# Reading mutations in a minibinder against ribosomal protein uS8

The target is small ribosomal subunit protein uS8 from Opitutus terrae.

Target sequence: MTDPISDFLTRLRNASKARQAETTSPHSKLREAIAAILKAEGYIADYKDGTDAAGHKTLVVALKYVDSAPAITGLTRVSTPGRRLYYSYQEIPRVLNGLGISIVSTSRGLMKDADCRRNKAGGELICNVW

Starting binder sequence: DDAEILQTLNEFVQLTMKNGPTKKVIEKGRELFGKLRDDASELLILFQRFIKKAEGEGQENLTEAFKEVLEYVEKLQ

Every structure here is predicted, and every binding outcome is computed from those models rather than measured.

## 1. L9F

The starting design is our first reference, the design a mutant must outrank to be carried forward. Its L9, on helix 1, rests against target L96 and here becomes phenylalanine. Predicted affinity is lower, so leucine stays. F9 only grazes L96, which suggests that a rigid ring fits this spot less well than a branched aliphatic chain.

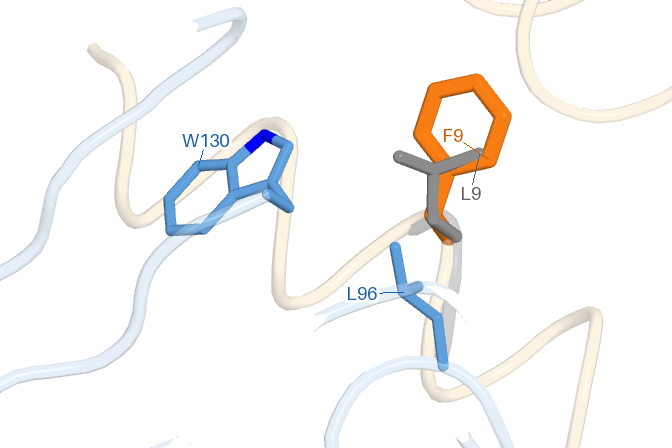
L9F near target L96 and W130, with the old side chain in gray, the new one in orange and target residues in blue. Here and below, any dashes link polar atoms that lie close in one sampled model; only those that persist from model to model count as bonds in the text.

## 2. A3L

Binder A3, early in helix 1, just brushes target T76 and is enlarged to leucine. The mutant ranks about level with the reference and is set aside. L3 does settle against T76, but an added contact need not bring a better ranking.

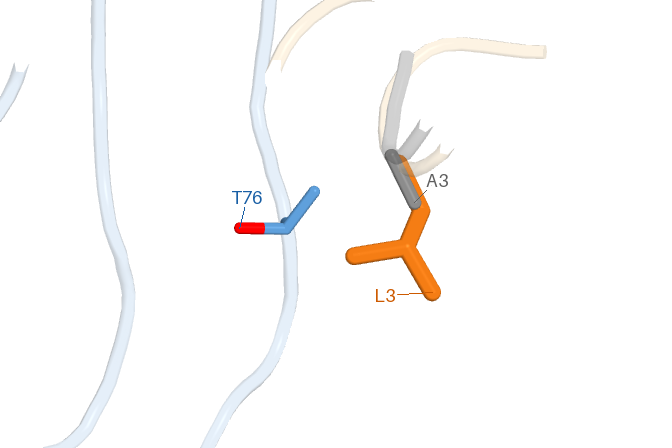
A3L beside target T76.

## 3. K53A

On binder helix 3, K53 lies against target L99 and hydrogen-bonds to its backbone. With alanine in its place, the design is expected to be a much weaker binder, and lysine is retained. The mutant cannot be placed reliably on the target, so its contacts cannot be read. Losing both the long hydrocarbon stem and the amino group is a plausible cause.

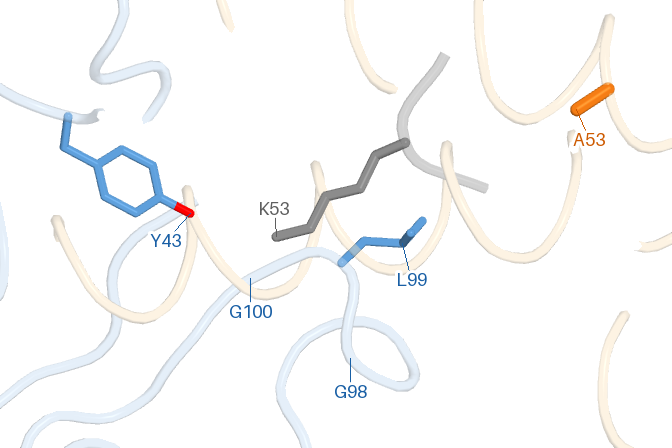
K53A, laid onto the reference pose, with target Y43, G98, L99 and G100.

## 4. E42Q

Binder E42, on helix 3, forms a salt bridge with target R13. Glutamine keeps its shape but removes the charge. Predicted affinity is essentially unchanged, and the reference stands.

Q42 hydrogen-bonds to the backbone of target T73 instead. Elsewhere, binder D2 gains packing against R13, and binder R49 loses its bond to the backbone of target A69. Either these changes offset one another or the salt bridge contributes little.

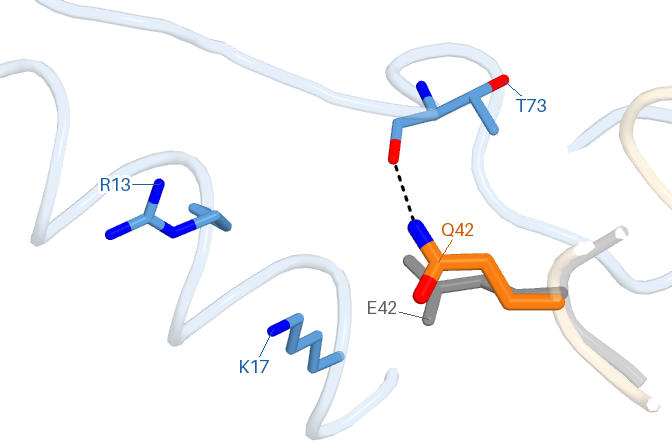
E42Q with target R13, K17 and T73.

## 5. K53S

Binder K53, which touches target L99 and bonds to its backbone, now becomes serine. This mutant ranks far lower and is dropped. As with alanine, the prediction offers no trustworthy arrangement of the complex. Serine can form hydrogen bonds but is short, so the two results together suggest that this position needs reach.

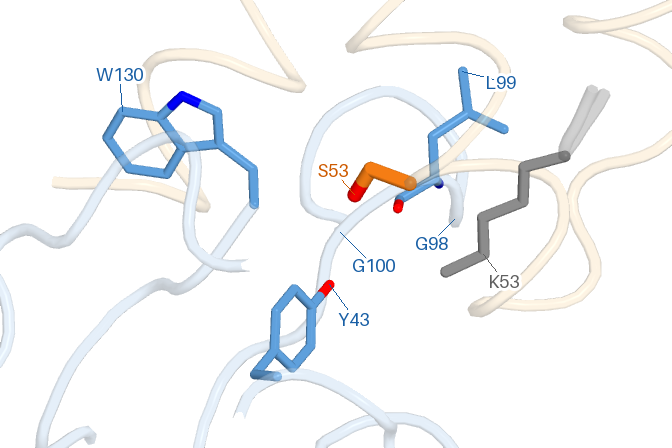
K53S, laid onto the reference pose, with target Y43, G98, L99, G100 and W130.

## 6. L9W

Tryptophan replaces binder L9, the helix 1 neighbor of target L96. The result is expected to be a weaker binder, so L9 remains. Like phenylalanine, W9 makes only glancing contact with L96. Shape probably matters more here than the amount of hydrophobic surface.

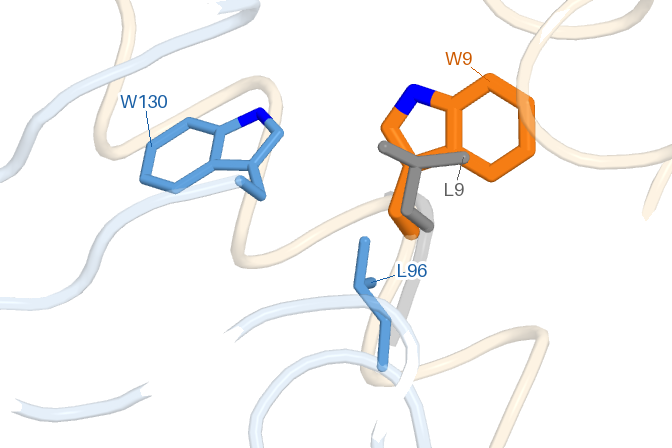
L9W near target L96 and W130.

## 7. I45M

Binder I45, on helix 3, has marginal contact with target A69 and is changed to methionine. The ranking hardly moves, and the mutation is not kept. M45 skims target R19, while binder R49 loses its hydrogen bond to the backbone of target V66. Neither side chain at position 45 engages the target much, which may explain the tolerance.

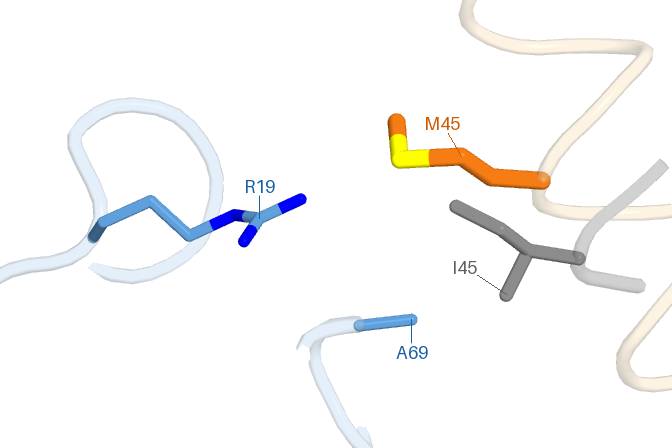
I45M with target R19 and A69.

## 8. L6V

Binder L6, on helix 1, nestles against target L96 and W130. Shortening it to valine makes predicted affinity much lower, and the reference keeps leucine.

V6 still meets W130 but no longer reaches L96. Binder L9 also loses L96, and binder D2 loses both its packing against W130 and its hydrogen bond to the backbone of target L75. Leucine seems to help seat this whole stretch of helix.

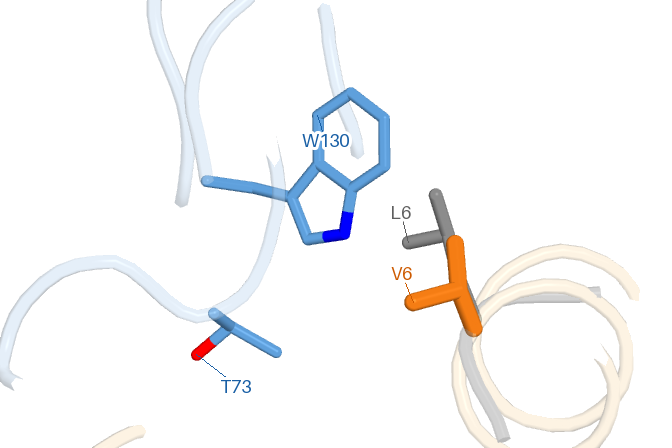
L6V, with the old binder laid onto the new pose, near target T73 and W130.

## 9. F50L

F50, on binder helix 3, contacts a hydrophobic patch formed by target L96, L99 and W130. It is exchanged for leucine. The mutant ranks far higher and becomes the reference.

L50 keeps L96 and L99 but gives up W130. Next door, binder R49 gains packing against target T73 and loses its hydrogen bonds to the backbones of target V66, A69 and P70. These changes, mostly losses, do not readily explain the gain. Perhaps the smaller side chain lets the helix sit more comfortably on the patch.

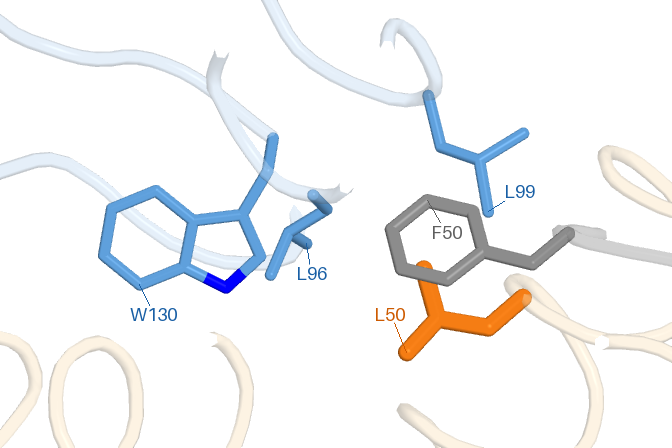
F50L with target L96, L99 and W130.

## 10. N10Q

Binder N10, on helix 1, hydrogen-bonds to the backbone of target L96. Glutamine carries the same amide one methylene farther out. Predicted affinity is higher, so the reference now contains both F50L and N10Q.

Q10 bonds to the backbones of target R94 and L96 and lies along target V95 and L96. The extra length probably lets the amide meet more of this loop's main chain.

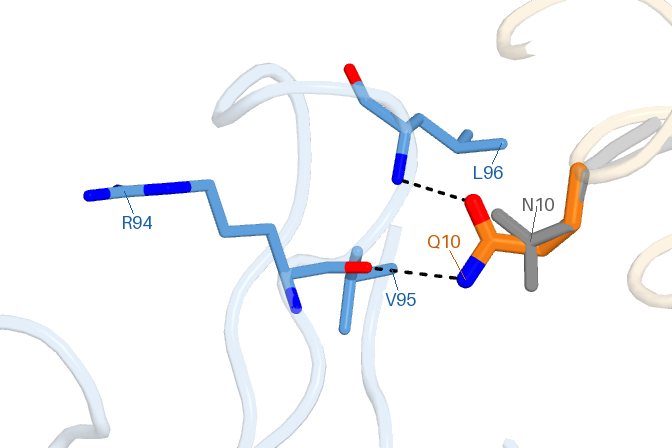
N10Q beside target R94, V95 and L96.

## 11. E27Q

Binder E27 sits on helix 2, without any consistent contact with the target. Changing it to glutamine leaves predicted affinity about the same, and E27 stays. Q27 does not engage the target either, so the charge here appears to matter little.

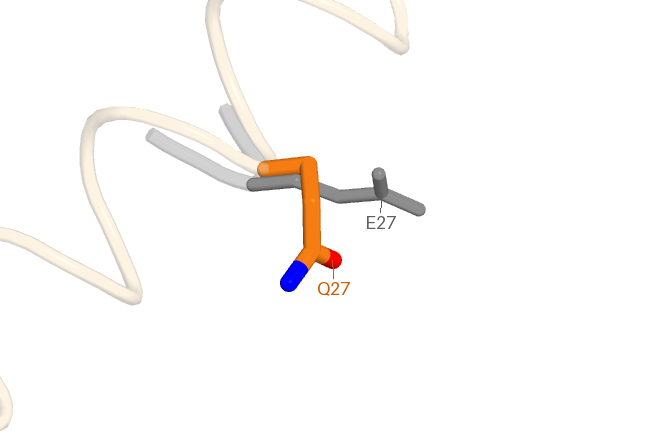
E27Q, with no target residue near enough to be drawn.

## 12. Q10K

Binder Q10, bonded to the backbones of target R94 and L96, is replaced by lysine. The prediction is for a much weaker binder, and glutamine is kept. K10 loses those bonds and scarcely reaches L96. Length alone is evidently not enough: an amide can both donate and accept hydrogen bonds, whereas lysine's charged tip only donates and is costly to remove from water.

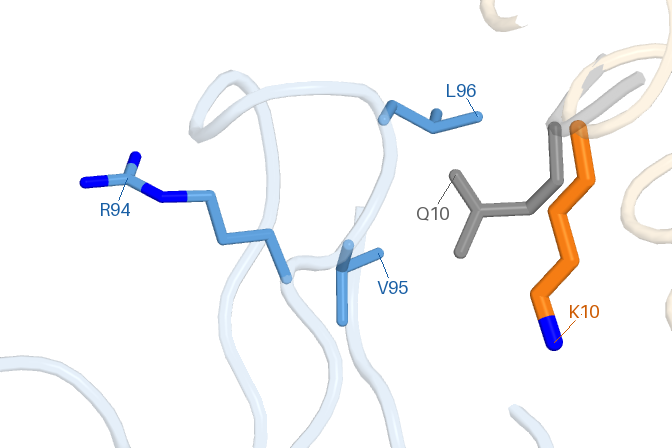
Q10K beside target R94, V95 and L96.

## 13. L46F

L46, on binder helix 3, leans on T73 in a target strand. With phenylalanine there, the design ranks far lower and is discarded. F46 still touches T73, but binder R49 no longer packs against it, and binder D2 trades packing against target G74 for target R13. The ring may be crowding its neighbors.

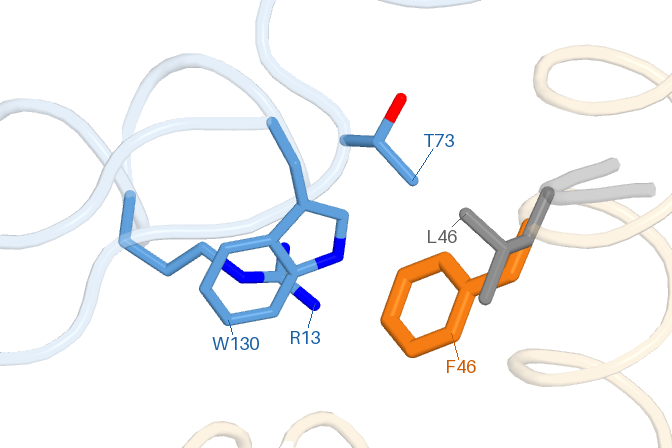
L46F with target R13, T73 and W130.

## 14. F33M

Binder F33, on helix 2, makes no lasting contact with the target and becomes methionine. The mutant is expected to bind about as well as the reference, which is retained. M33 also stays off the target. Binder L46 picks up contact with target W130, possibly through a small internal adjustment, with no evident benefit.

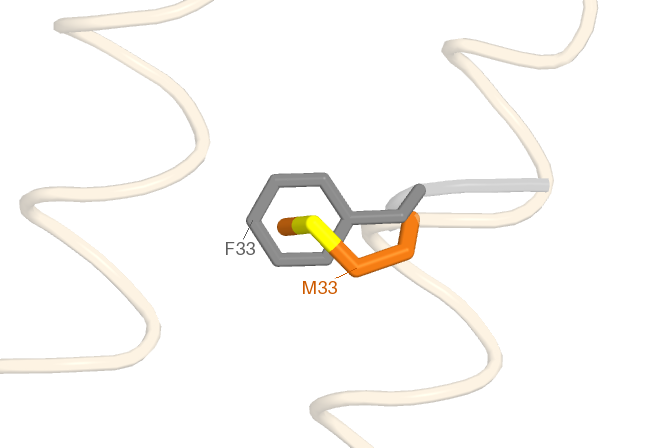
F33M, with no target residue within drawing range.

## 15. L9F

Binder L9 still rests against target L96, and phenylalanine is now tried there alongside Q10 and L50. Predicted affinity is much lower, so the reference holds. F9 again only grazes L96, and binder D2 loses contact with target G74. The penalty appears in both backgrounds, strengthening the inference that rings fit poorly at position 9.

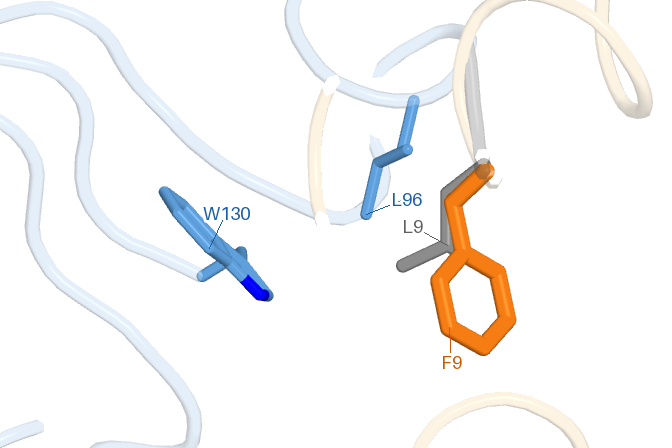
L9F with target L96 and W130.

## 16. L6D

In the current reference, binder L6 touches target L96, N128 and W130. Aspartate puts a short, charged side chain in its place. This mutant ranks far lower and is not carried forward.

D6 keeps only W130. Binder D2 loses target G74, L75 and W130 while gaining packing against target R13 and a salt bridge with target K17, and binder L62 gains contact with target L99. Both valine and aspartate lose L96, suggesting a need for leucine's hydrophobic reach. Burying a charge probably adds a further cost.

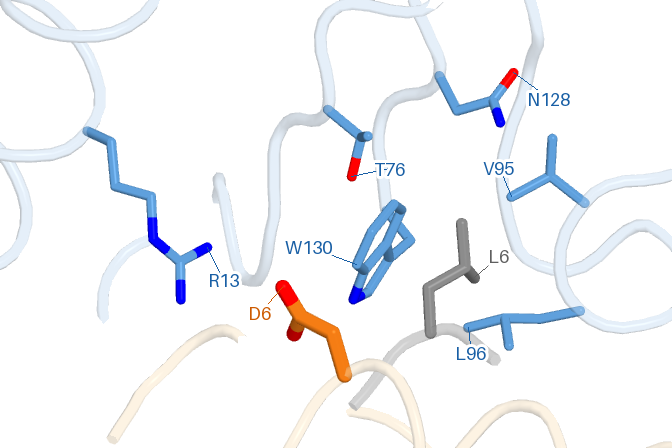
L6D among target R13, T76, V95, L96, N128 and W130.

## 17. D2Y

Binder D2, at the start of helix 1, forms a salt bridge with target R13, hydrogen-bonds to the backbone of target L75, and touches target G74 and W130. It is mutated to tyrosine. The mutant is expected to be a far weaker binder, so aspartate stays.

Y2 lies against R13, G74 and W130 but makes neither polar interaction. Binder V13 gains contact with target N97, while binder R49 loses its packing against target T73. Aromatic contact apparently cannot replace the salt bridge and hydrogen bond.

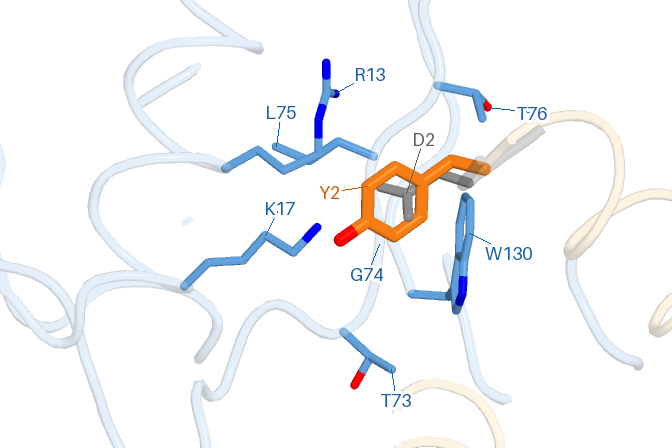
D2Y among target R13, K17, T73, G74, L75, T76 and W130.

## What this target wants from a binder

The best design in the series carries F50L and N10Q and ranks far higher than the start.

Final binder sequence: DDAEILQTLQEFVQLTMKNGPTKKVIEKGRELFGKLRDDASELLILFQRLIKKAEGEGQENLTEAFKEVLEYVEKLQ

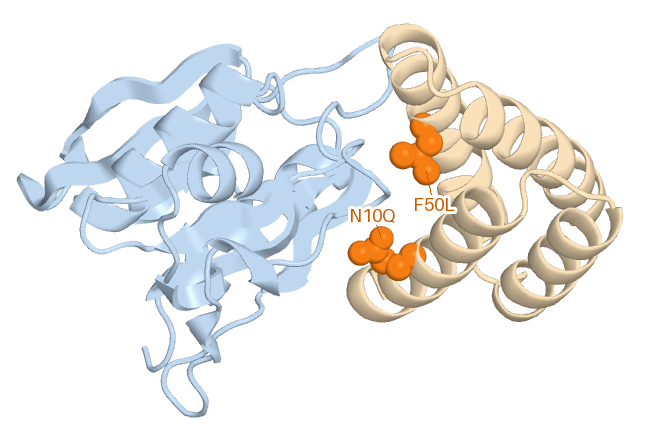
The final complex, with the target in pale blue, the binder in pale orange and the side chains that differ from the start as orange spheres.

The predictions favor a binder whose helices 1 and 3 cover target T73, L96, L99 and W130 with medium-sized aliphatic side chains. Leucine is the best residue tried at binder positions 6, 9, 46 and 50.

Around these, the predictions favor polar groups that reach the target's backbone. Binder D2 bonds to target L75 while pairing with R13, the amide of binder Q10 reaches target R94 and L96, and the long binder K53 reaches target L99 and also bonds to Y43. The final model also pairs binder K52 with target D67 and binder Q59 with target N97, though no mutant tests them. The substitutions tried at binder positions 3, 27, 33, 42 and 45 make little difference.

For higher predicted affinity, avoid aromatic rings at binder positions 2, 9, 46 and 50, short side chains at 6 and 53, and lysine at 10.